Student: The target is UPF0102 protein D6705_02265 from Myxococcota, possibly just one domain of it, and the binder is a 69-residue minibinder.
Target sequence: MVPPAEAPSPRARGRRYEDVAVSLLRFAGLRVVERNVEAAGAEIDVVAEDRDGTWVFVEVRARAEGRRGRPEETVGPAKRRRIVRGATGYLVAHDLWERVPVRFDVIAVEGPCPGEGCALTFTADPDDPTVFASGSADGEGLVVRWYRGAFEA
Starting binder sequence: MPRLLRTEKKTVDGKTYEISLYDDGSIKIIVEPSVETMAEALRALRQLSRENPDFPVLPGAPISITKRI

Co-folded model of the target and the binder:
């Protein structure tokens, strides 16, 4: 039996969605410090530093193509506690605890799994802190929503 | 669907921007790969608008920026 044509693994697809989020953060001027961090028993998708010196812990949520509705944009209480614990552990380990401002962001990515070289169109509403982006992957497009300060410690 | 009014190529600090104005006031910016941040693109738009009275940036106008990632 001939195996089916190779499609990206779920891990590779997740990485592609995360690459979109990282590209958005960088284009917005943030320095992406580290990805896929484990600290204090929690996983943190992206650690970044904003231009004002704020350290930003980003949760990336994705919904693959063919699904209806939007990715979960709200981080539930248990996940929130884990992210805050992980961020605290990270800051302590890097001698940043209580020395830098901290922010928790969510980036929600909806749509077909992006290919390499995908073009993204970024838009911002000056009256809404949410940044929207869309991509041209396969003609159905990505929708990206970046919720700055989505929750607090 | 908004109608394209005009497109201008603007060069700032050796980087090229393709900036389009639509009849609803919306603006689309296509940046070359060397453009690192949205702030660079917005700066280029401000310079174009200051230099060209036919390219106004209205308050609250939607601005989109396209970059290949």
């Amino acid at each position: 039996m001939v195996p089916p044509a190779e499609a990206p693994s779920p891990r590779a697809r997740g990485r592609r969605y995360e690459d979109v989020a990282v590209s958005l953060l960088r284009f917005a001027g943030l320095r992406v410090v580290e990805r896929n961090v484990e600290a204090a028993g929690a996983e943190i998708d992206v650690v970044a530093e904003d231009r004002d010196g704020t350290w930003v812990f980003v949760e990336v949520r994705a919904r693959a193509e063919g699904r209806r509705g939007r990715p979960e944009e709200t981080v539930g209480p248990a996940k929130r506690r884990r992210i805050v614990r992980g961020a605290t552990g990270y800051l302590v380990a890097h001698d940043l605890w209580e020395r830098v401002p901290v922010r928790f962001d969510v980036i929600a990515v909806e749509g077909p799994c992006p290919g390499e070289g995908c073009a993204l169109t970024f838009t911002a509403d000056p009256d809404d802190p949410t940044v929207f982006a869309s991509g041209s992957a396969d003609g159905e497009g990505l929708v990206v929503r970046w919720y700055r300060g989505a929750f607090e410690a | 669907m908004p109608r394209l009014l005009r497109t201008e190529k603007k060069t700032v600090d050796g980087k090229t921007y393709e900036i389009s104005l639509y009849d609803d006031g919306s603006i689309k910016i296509i940046v070359e790969p060397s453009v690192e941040t949205m702030a660079e693109a917005l700066r280029a738009l401000r310079q174009l608008s200051r230099e060209n009275p036919d390219f106004p940036v209205l308050p609250g106008a939607p601005i989109s920026i396209t970059k290949r990632i």
Which surface of the target does the binder cover?

Tutor: It covers a mostly nonpolar patch, where a target helix carrying Val20, Ser23 and Phe27 lies beside a target strand containing Leu120, Thr121 and Phe122. The target's Cys118 and Thr123, in loops, flank that strand. The binder's last strand, residues 64 to 68, pairs with it: binder Ile65 and Lys67 form backbone hydrogen bonds with the target's Phe122 and Leu120. Binder Met38, in a helix, reaches the target's Phe27. Everything here, structures and outcomes alike, is computed by a structure prediction model; no experiment has tested it.

Student: Trial 1 is isoleucine 69 to histidine. What does the isoleucine do at the binder's tail?

Tutor: Ile69 packs against the target's Val20, Ser23, Cys118 and Leu120, and its backbone hydrogen-bonds with that of Cys118. With histidine, the design is expected to be a much weaker binder, so the starting design stays as the reference. The model finds no placement it trusts, leaving no new contacts to read. Histidine is more polar than isoleucine, which probably suits this largely nonpolar pocket poorly.

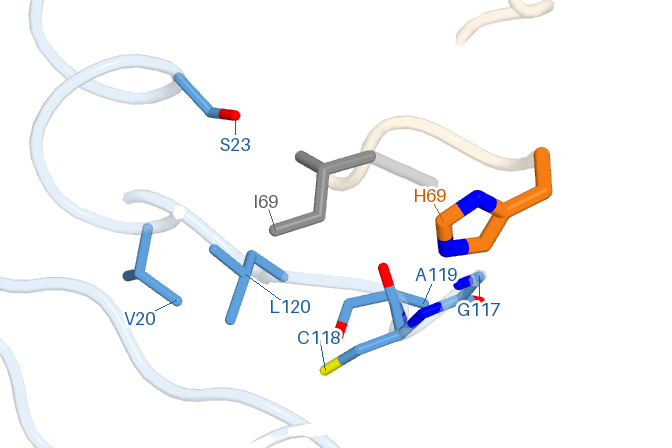
Binder mutation isoleucine 69 to histidine, laid onto the earlier design's pose, with the old side chain gray, the new one orange and target residues including Val20, Cys118 and Leu120 blue. In every panel, a dashed line is a polar contact in that particular model; a bond that most other predictions lack is treated as absent in the text.

Student: Trial 2 combines three mutations: serine 64 to alanine, lysine 67 to tryptophan and isoleucine 69 to valine. What do the old residues touch?

Tutor: Ser64 rests on the target's Thr123. Lys67 lies against Phe27 and shares a backbone hydrogen bond with Leu120, while Ile69 has the contacts just described. The triple mutant is expected to be a stronger binder and becomes the reference. Trp67 now packs on the target's Leu24, Phe27, Leu120 and Phe122, hydrogen-bonds to Ser23 and keeps the backbone bond. Val69 holds its predecessor's contacts and adds Asp19; Ala64 makes only light contact. The large aromatic ring probably suits this nonpolar surface, but the three mutations arrive together, so none can claim the gain alone.

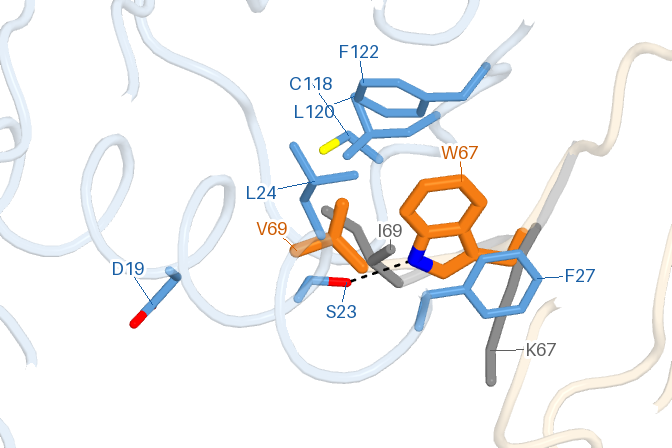
Binder mutations lysine 67 to tryptophan and isoleucine 69 to valine, near target residues Ser23, Leu24, Phe27, Cys118, Leu120 and Phe122.

Student: Trial 3 moves to the binder's helix, with methionine 38 to glutamine. What is at stake there?

Tutor: Met38 packs on the target's Phe27 and also shares a backbone hydrogen bond with it. The glutamine version is expected to be a much weaker binder, and the reference is unchanged. No reliable docked arrangement emerges. Glutamine is about as long as methionine but ends in a polar amide, which may be a poor partner for a phenylalanine ring.

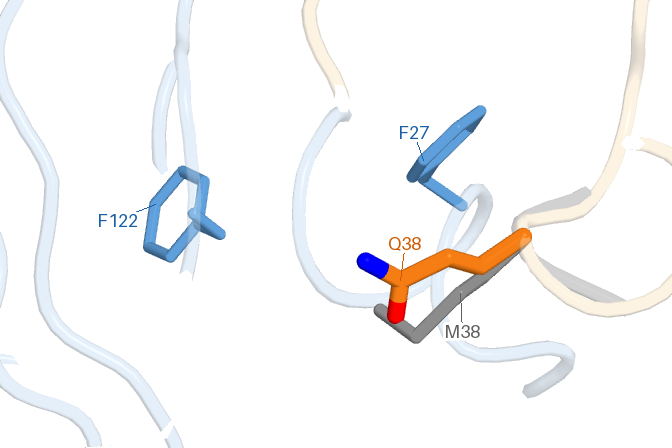
Binder mutation methionine 38 to glutamine, laid onto the earlier design's pose, beside the target's Phe27 and Phe122.

Student: Trial 4 keeps position 38 nonpolar: methionine 38 to isoleucine. The old contacts are the same, with Phe27. Does a greasy replacement do the job?

Tutor: Not according to the model. This too is expected to be a much weaker binder, so Met38 remains in the reference. Again there is no dependable pose to inspect. Since isoleucine is nonpolar, polarity cannot be the whole story at this position; methionine's longer, unbranched side chain may matter as well.

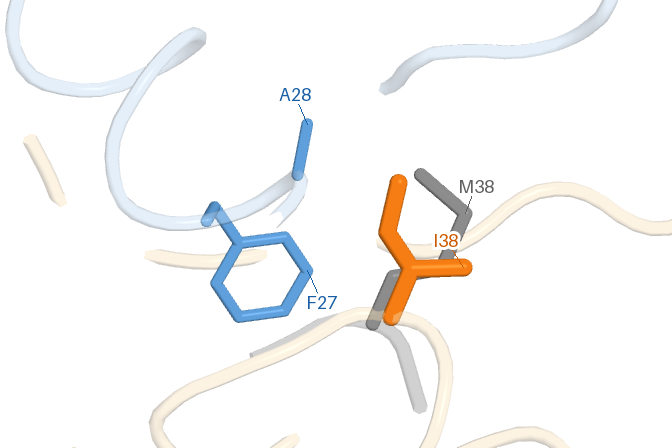
Binder mutation methionine 38 to isoleucine, beside the target's Phe27 and Ala28.

Student: Trial 5 is arginine 68 to serine, on the binder's last strand. What does the arginine hold?

Tutor: Its side chain hydrogen-bonds to the backbone of the target's Gly117. Even so, the serine version is expected to be a stronger binder, and it becomes the reference. Ser68 only grazes the target's Ser23, Cys118 and Ala119. A hydrogen bond disappears and little replaces it, so the contacts do not explain the gain.

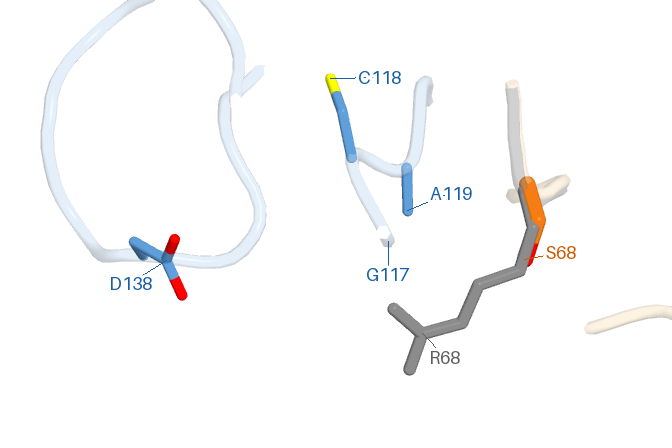
Binder mutation arginine 68 to serine, near target residues Gly117, Cys118, Ala119 and Asp138.

Student: Trial 6 is another triple: glutamate 36 to alanine, methionine 38 to glutamine and isoleucine 65 to valine. Where do those residues sit?

Tutor: Glu36, in a loop, lightly touches the target's Arg26 and Phe27. Met38 packs on Phe27 and Phe122 and keeps its backbone bond with Phe27. Ile65 packs on Phe27 and pairs through its backbone with Phe122. The combination is expected to be a much weaker binder, and the reference stands. Most contacts survive, although Gln38 loses Phe122 and the binder's Trp67 loses Thr121. Glutamine 38 also does badly alone in trial 3, so it probably contributes here; the shares of the other two mutations stay unknown.

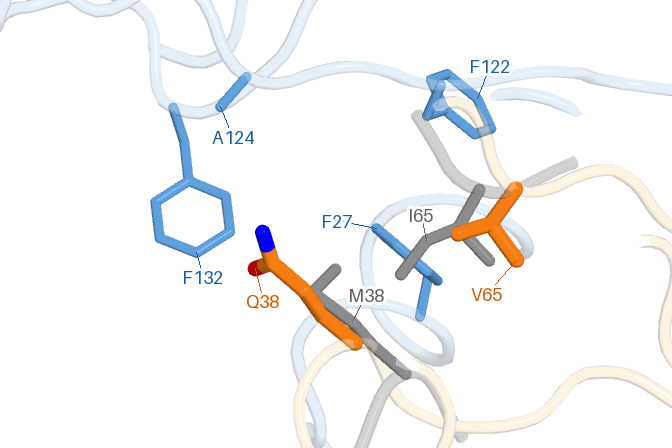
Binder mutations methionine 38 to glutamine and isoleucine 65 to valine, near target residues Phe27, Phe122, Ala124 and Phe132.

Student: Trial 7 makes three small-looking mutations: glutamate 36 to aspartate, threonine 37 to isoleucine and alanine 64 to glycine. Do the old residues do much?

Tutor: All three make only slight contact: Glu36 with the target's Arg26 and Phe27, Thr37 with those two and Gly29, and Ala64 with Thr121, Phe122 and Thr123. Nevertheless, the triple mutant is expected to be a much weaker binder, and the reference is kept. The model gives no trustworthy pose. The modest contacts do not explain so large a loss, and nothing here shows which mutation is responsible.

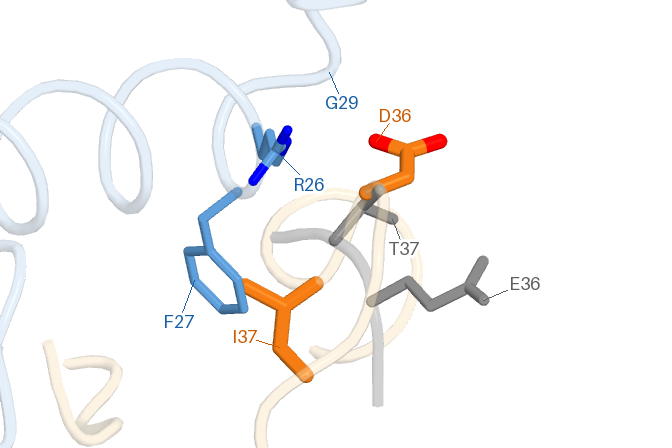
Binder mutations glutamate 36 to aspartate and threonine 37 to isoleucine, laid onto the earlier design's pose, near the target's Arg26, Phe27 and Gly29.

Student: Trial 8 changes isoleucine 65 to glutamate. That residue packs on the target's Phe27 and pairs with Phe122, doesn't it?

Tutor: Yes, through its side chain and its backbone respectively. With glutamate there, the design is expected to be a much weaker binder, and the reference does not change. The predicted complex loses any convincing arrangement. The likely reason is charge: glutamate would put a negative group where a nonpolar side chain had met a phenylalanine.

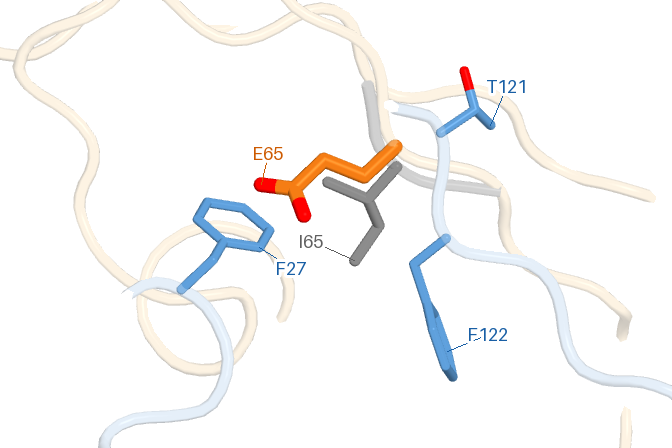
Binder mutation isoleucine 65 to glutamate, laid onto the earlier design's pose, near the target's Phe27, Thr121 and Phe122.

Student: Trial 9 is threonine 66 to valine, a swap between side chains of nearly equal size. What does the threonine offer?

Tutor: Thr66 hydrogen-bonds to the target's Thr121. The valine version is expected to be a much weaker binder, so threonine stays in the reference. Val66 still packs against Thr121, but the hydrogen bond is gone. Valine's side chain cannot form one, which probably accounts for at least part of the loss.

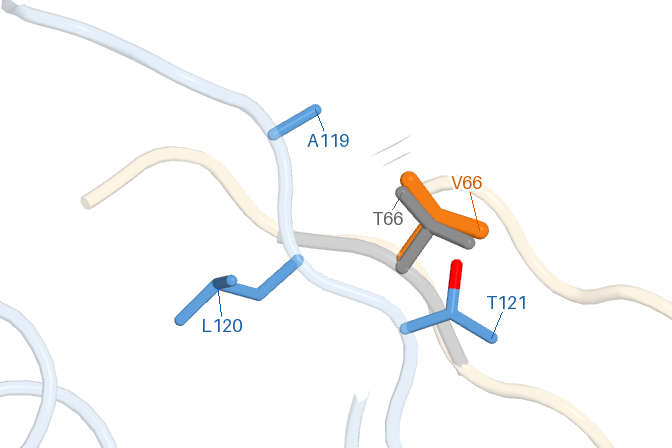
Binder mutation threonine 66 to valine, near target residues Ala119, Leu120 and Thr121.

Student: Trial 10 returns to position 68, now serine 68 to isoleucine. The serine only brushes the target's Ser23, Cys118 and Ala119. Does a bigger side chain find more to hold?

Tutor: It finds more, yet the mutant is expected to be a weaker binder, and Ser68 remains in the reference. Ile68 packs on the target's Gly117 and Ala119, while the binder's Trp67 loses its contact with Thr121. The added bulk may disturb its neighbor slightly, but the contacts give no firm explanation.

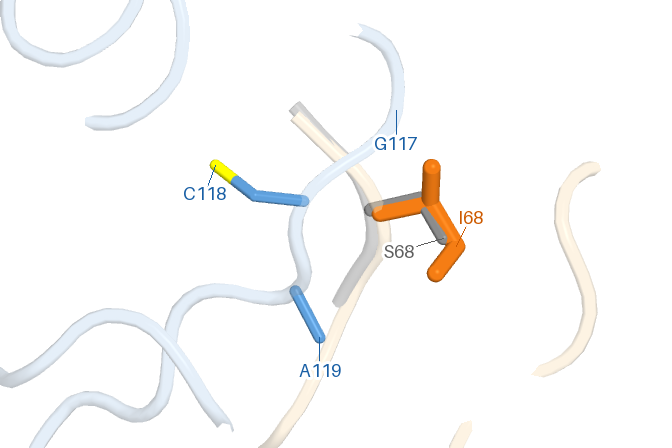
Binder mutation serine 68 to isoleucine, near target residues Gly117, Cys118 and Ala119.

Student: Trial 11 is tryptophan 67 to isoleucine. What does the tryptophan hold in the current reference?

Tutor: It packs on the target's Leu24, Phe27, Leu120, Thr121 and Phe122, hydrogen-bonds to Ser23 and shares a backbone bond with Leu120. Replacing it is expected to give a much weaker binder, and the reference stays put. Ile67 keeps the backbone bond but packs only on Phe27 and Phe122. Binder Met38 also loses Phe122, while the backbone of binder Val69 gains a hydrogen bond to the target's Arg16. Isoleucine is nonpolar but much smaller, so it probably cannot cover the same area.

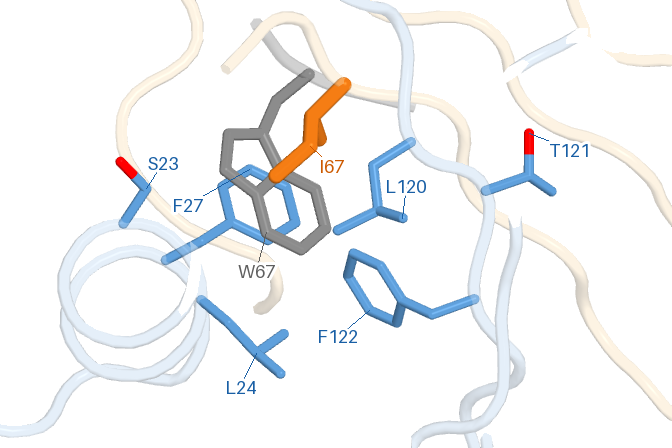
Binder mutation tryptophan 67 to isoleucine, near target residues Ser23, Leu24, Phe27, Leu120, Thr121 and Phe122.

Student: Trial 12 changes glutamate 36 to proline. The glutamate has only light contact with the target's Arg26 and Phe27. What happens when it goes?

Tutor: The proline version is expected to be a stronger binder and becomes the reference. Pro36 packs on the target's Phe27, and its binder neighbor Val35 now packs on Arg26 and Phe27. Two contacts go: Trp67 with Thr121, and Val69 with Ser23. A plausible reason is that an uncharged, nonpolar ring suits Phe27 better than a charged side chain.

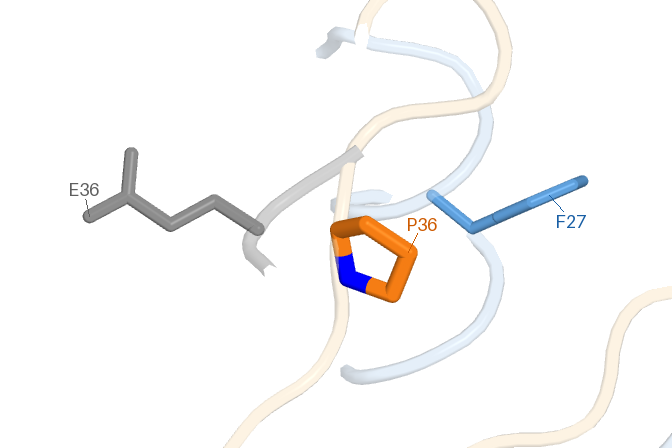
Binder mutation glutamate 36 to proline, beside the target's Phe27.

Student: Trial 13 combines proline 36 to serine, isoleucine 65 to methionine and valine 69 to alanine. What contacts are being put at risk?

Tutor: Pro36 packs on the target's Phe27. Ile65 does too, and pairs through its backbone with Phe122. Val69 packs on Asp19, Val20 and Cys118, with a backbone bond to Cys118. The triple mutant is expected to be a much weaker binder, and the reference holds. There is no credible pose to compare. Alanine is smaller than valine and serine more polar than proline, so either could hurt, but the trial cannot separate the three effects.

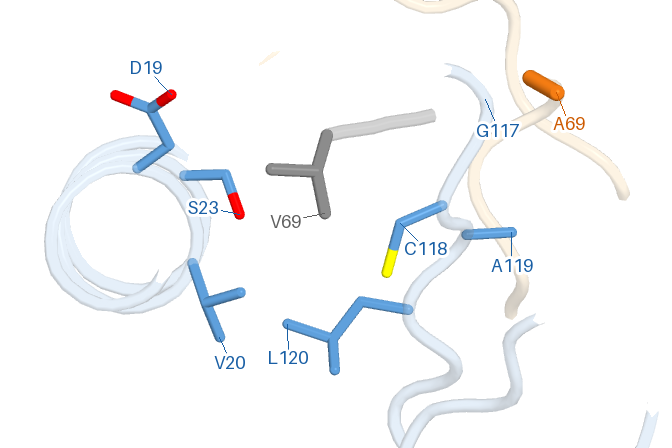
Binder mutation valine 69 to alanine, laid onto the earlier design's pose, near target residues including Asp19, Val20, Cys118 and Leu120.

Student: Trial 14 combines proline 36 to glutamate, tryptophan 67 to lysine and valine 69 to isoleucine. What do those residues contribute now?

Tutor: Pro36 and Val69 have the contacts just given. Trp67 packs on the target's Ser23, Leu24, Phe27, Leu120 and Phe122, with its hydrogen bond to Ser23 and backbone bond to Leu120. Together the mutations are expected to give a much weaker binder, and the reference is retained. Lys67 keeps only Phe27 and the backbone bond; Glu36 touches Arg26 and Phe27 lightly, and Val35 loses both. Ile69 packs on Val20, Ser23, Cys118 and Leu120, and binder Ile63 gains a backbone bond with Ala124. Losing the broad aromatic surface probably matters, though the drop belongs to the set.

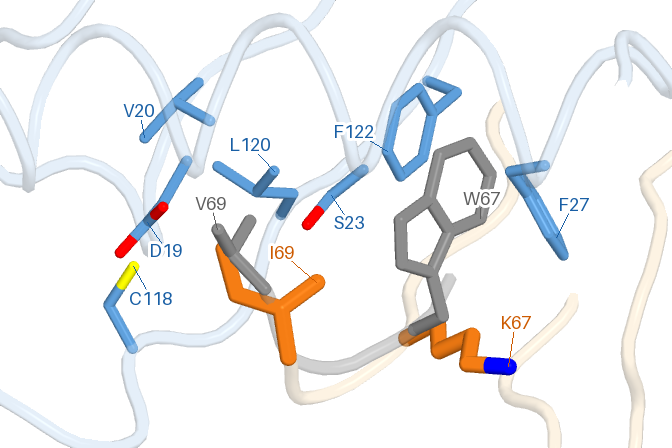
Binder mutations tryptophan 67 to lysine and valine 69 to isoleucine, near target residues including Val20, Ser23, Phe27, Leu120 and Phe122.

Student: Trial 15 tests valine 69 to isoleucine alone. The valine touches the target's Asp19, Val20 and Cys118. Does the extra carbon matter?

Tutor: Barely, if at all: the mutant is expected to be an equally strong binder, and the reference keeps its valine. Ile69 retains those contacts and the backbone bond to Cys118, and adds packing on Leu120. Both side chains are nonpolar and branched, which probably explains why they are interchangeable here.

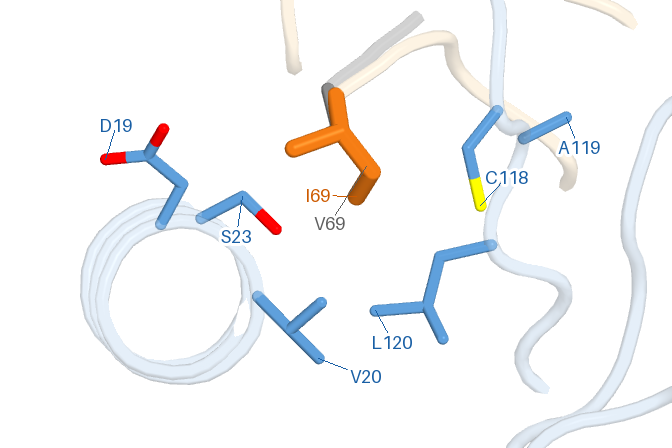
Binder mutation valine 69 to isoleucine, near target residues including Asp19, Val20, Cys118 and Leu120.

Student: Trial 16 is proline 36 to aspartate. The proline packs on the target's Phe27; what does aspartate do there?

Tutor: It is expected to make a much weaker binder, so proline stays in the reference. Asp36 only skims the target's Arg26 and Phe27, and binder Val35 loses its packing on both. Val69 regains Ser23, which evidently does not compensate in the model. A negative charge is probably unwelcome beside Phe27.

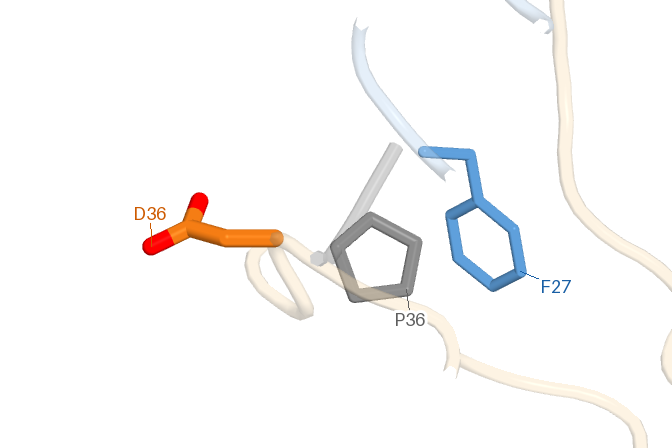
Binder mutation proline 36 to aspartate, beside the target's Phe27.

Student: Trial 17 is serine 68 to valine. The serine lightly touches the target's Cys118 and Ala119. How does valine compare?

Tutor: The two are expected to bind about equally well, and the reference keeps serine. Val68 packs on the target's Gly117, but this brings no predicted advantage. Valine is smaller than the isoleucine of trial 10, which may be why it is better tolerated.

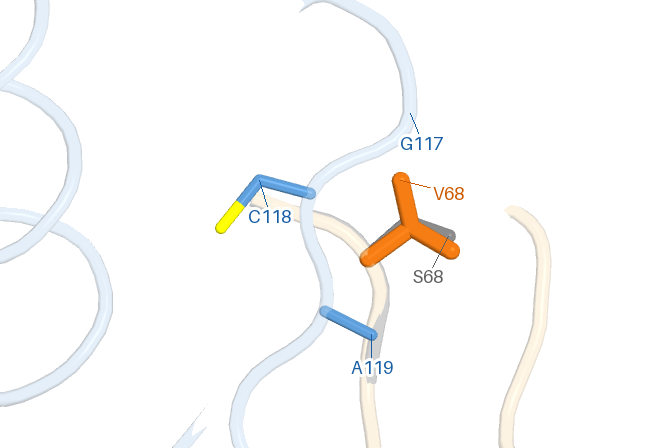
Binder mutation serine 68 to valine, near target residues Gly117, Cys118 and Ala119.

Student: Trial 18 is proline 36 to isoleucine, exchanging one nonpolar residue for another. Is contact with Phe27 preserved?

Tutor: Only faintly, and the mutant is expected to be a much weaker binder. The reference is unchanged. Val35 again loses the target's Arg26 and Phe27. Being nonpolar is evidently not enough here; proline's rigid ring may help hold this loop in a useful shape.

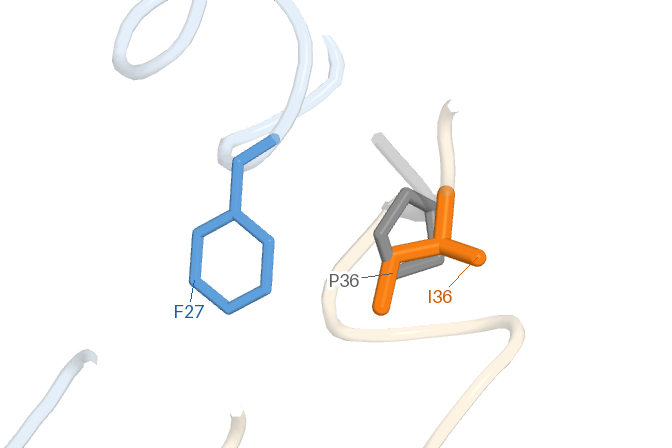
Binder mutation proline 36 to isoleucine, beside the target's Phe27.

Student: Trial 19 is tryptophan 67 to histidine, which keeps an aromatic ring. The tryptophan still has its packing, its bond to Ser23 and its backbone bond to Leu120. Can histidine stand in?

Tutor: The model says no: this is expected to be a much weaker binder, and the reference stays. No pose is reliable enough to show what histidine would touch. Its ring is smaller and more polar than tryptophan's, so it probably cannot replace that broad nonpolar face.

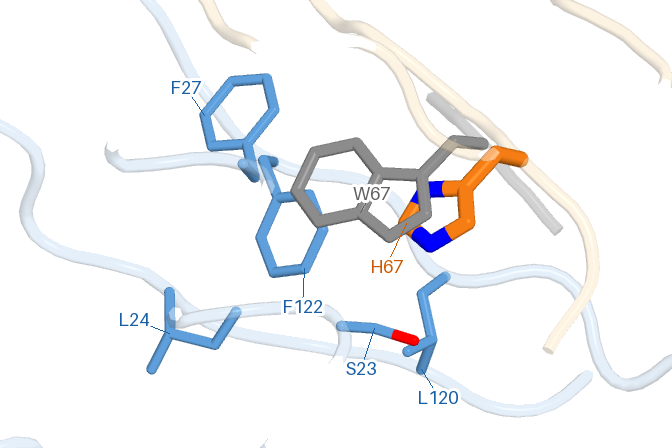
Binder mutation tryptophan 67 to histidine, near target residues Ser23, Leu24, Phe27, Leu120 and Phe122.

Student: Which design is the overall best, then?

Tutor: It is the reference left standing from trial 12, with Pro36, Ala64, Trp67, Ser68 and Val69. It is expected to be a much stronger binder than the starting design, and its interface is predicted with confidence.
Final binder sequence: MPRLLRTEKKTVDGKTYEISLYDDGSIKIIVEPSVPTMAEALRALRQLSRENPDFPVLPGAPIAITWSV

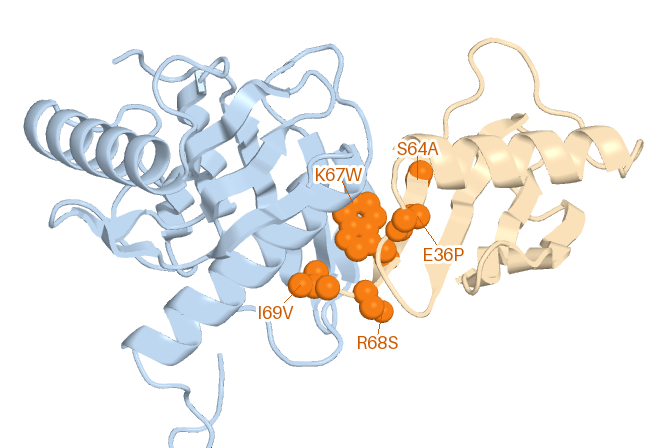
The whole final complex, with the target pale blue, the binder pale orange and the side chains that differ from the start shown as orange spheres.

Student: So what does this target want from a binder?

Tutor: The predictions favor a strand that pairs with the target's Leu120 to Phe122 stretch, and nonpolar side chains gathered around Phe27. At binder position 67 they favor tryptophan: isoleucine and histidine each cost a lot, and lysine does poorly within a set. Position 65 should stay nonpolar. Isoleucine serves well and glutamate does not, while valine and methionine appear only in losing combinations, so they remain unresolved. Position 38 favors methionine specifically, since both glutamine and isoleucine fail. Position 66 wants threonine, with its hydrogen bond to the target's Thr121.

Student: And the loop, the tail and the quieter positions?

Tutor: At position 36, proline is favored over glutamate, and by a wide margin over aspartate and isoleucine, so neither charge nor just any nonpolar residue will do. Position 69 accepts valine or isoleucine against the target's Val20 and Cys118, but not histidine; alanine is tested only in company. Position 68 favors serine or valine over arginine and isoleucine, a reminder that more contact does not always mean stronger predicted binding. Alanine at 64 arrives as part of a winning set, so its own value is unknown. Above all, avoid putting charge against Phe27, and avoid trimming the large aromatic surface at 67.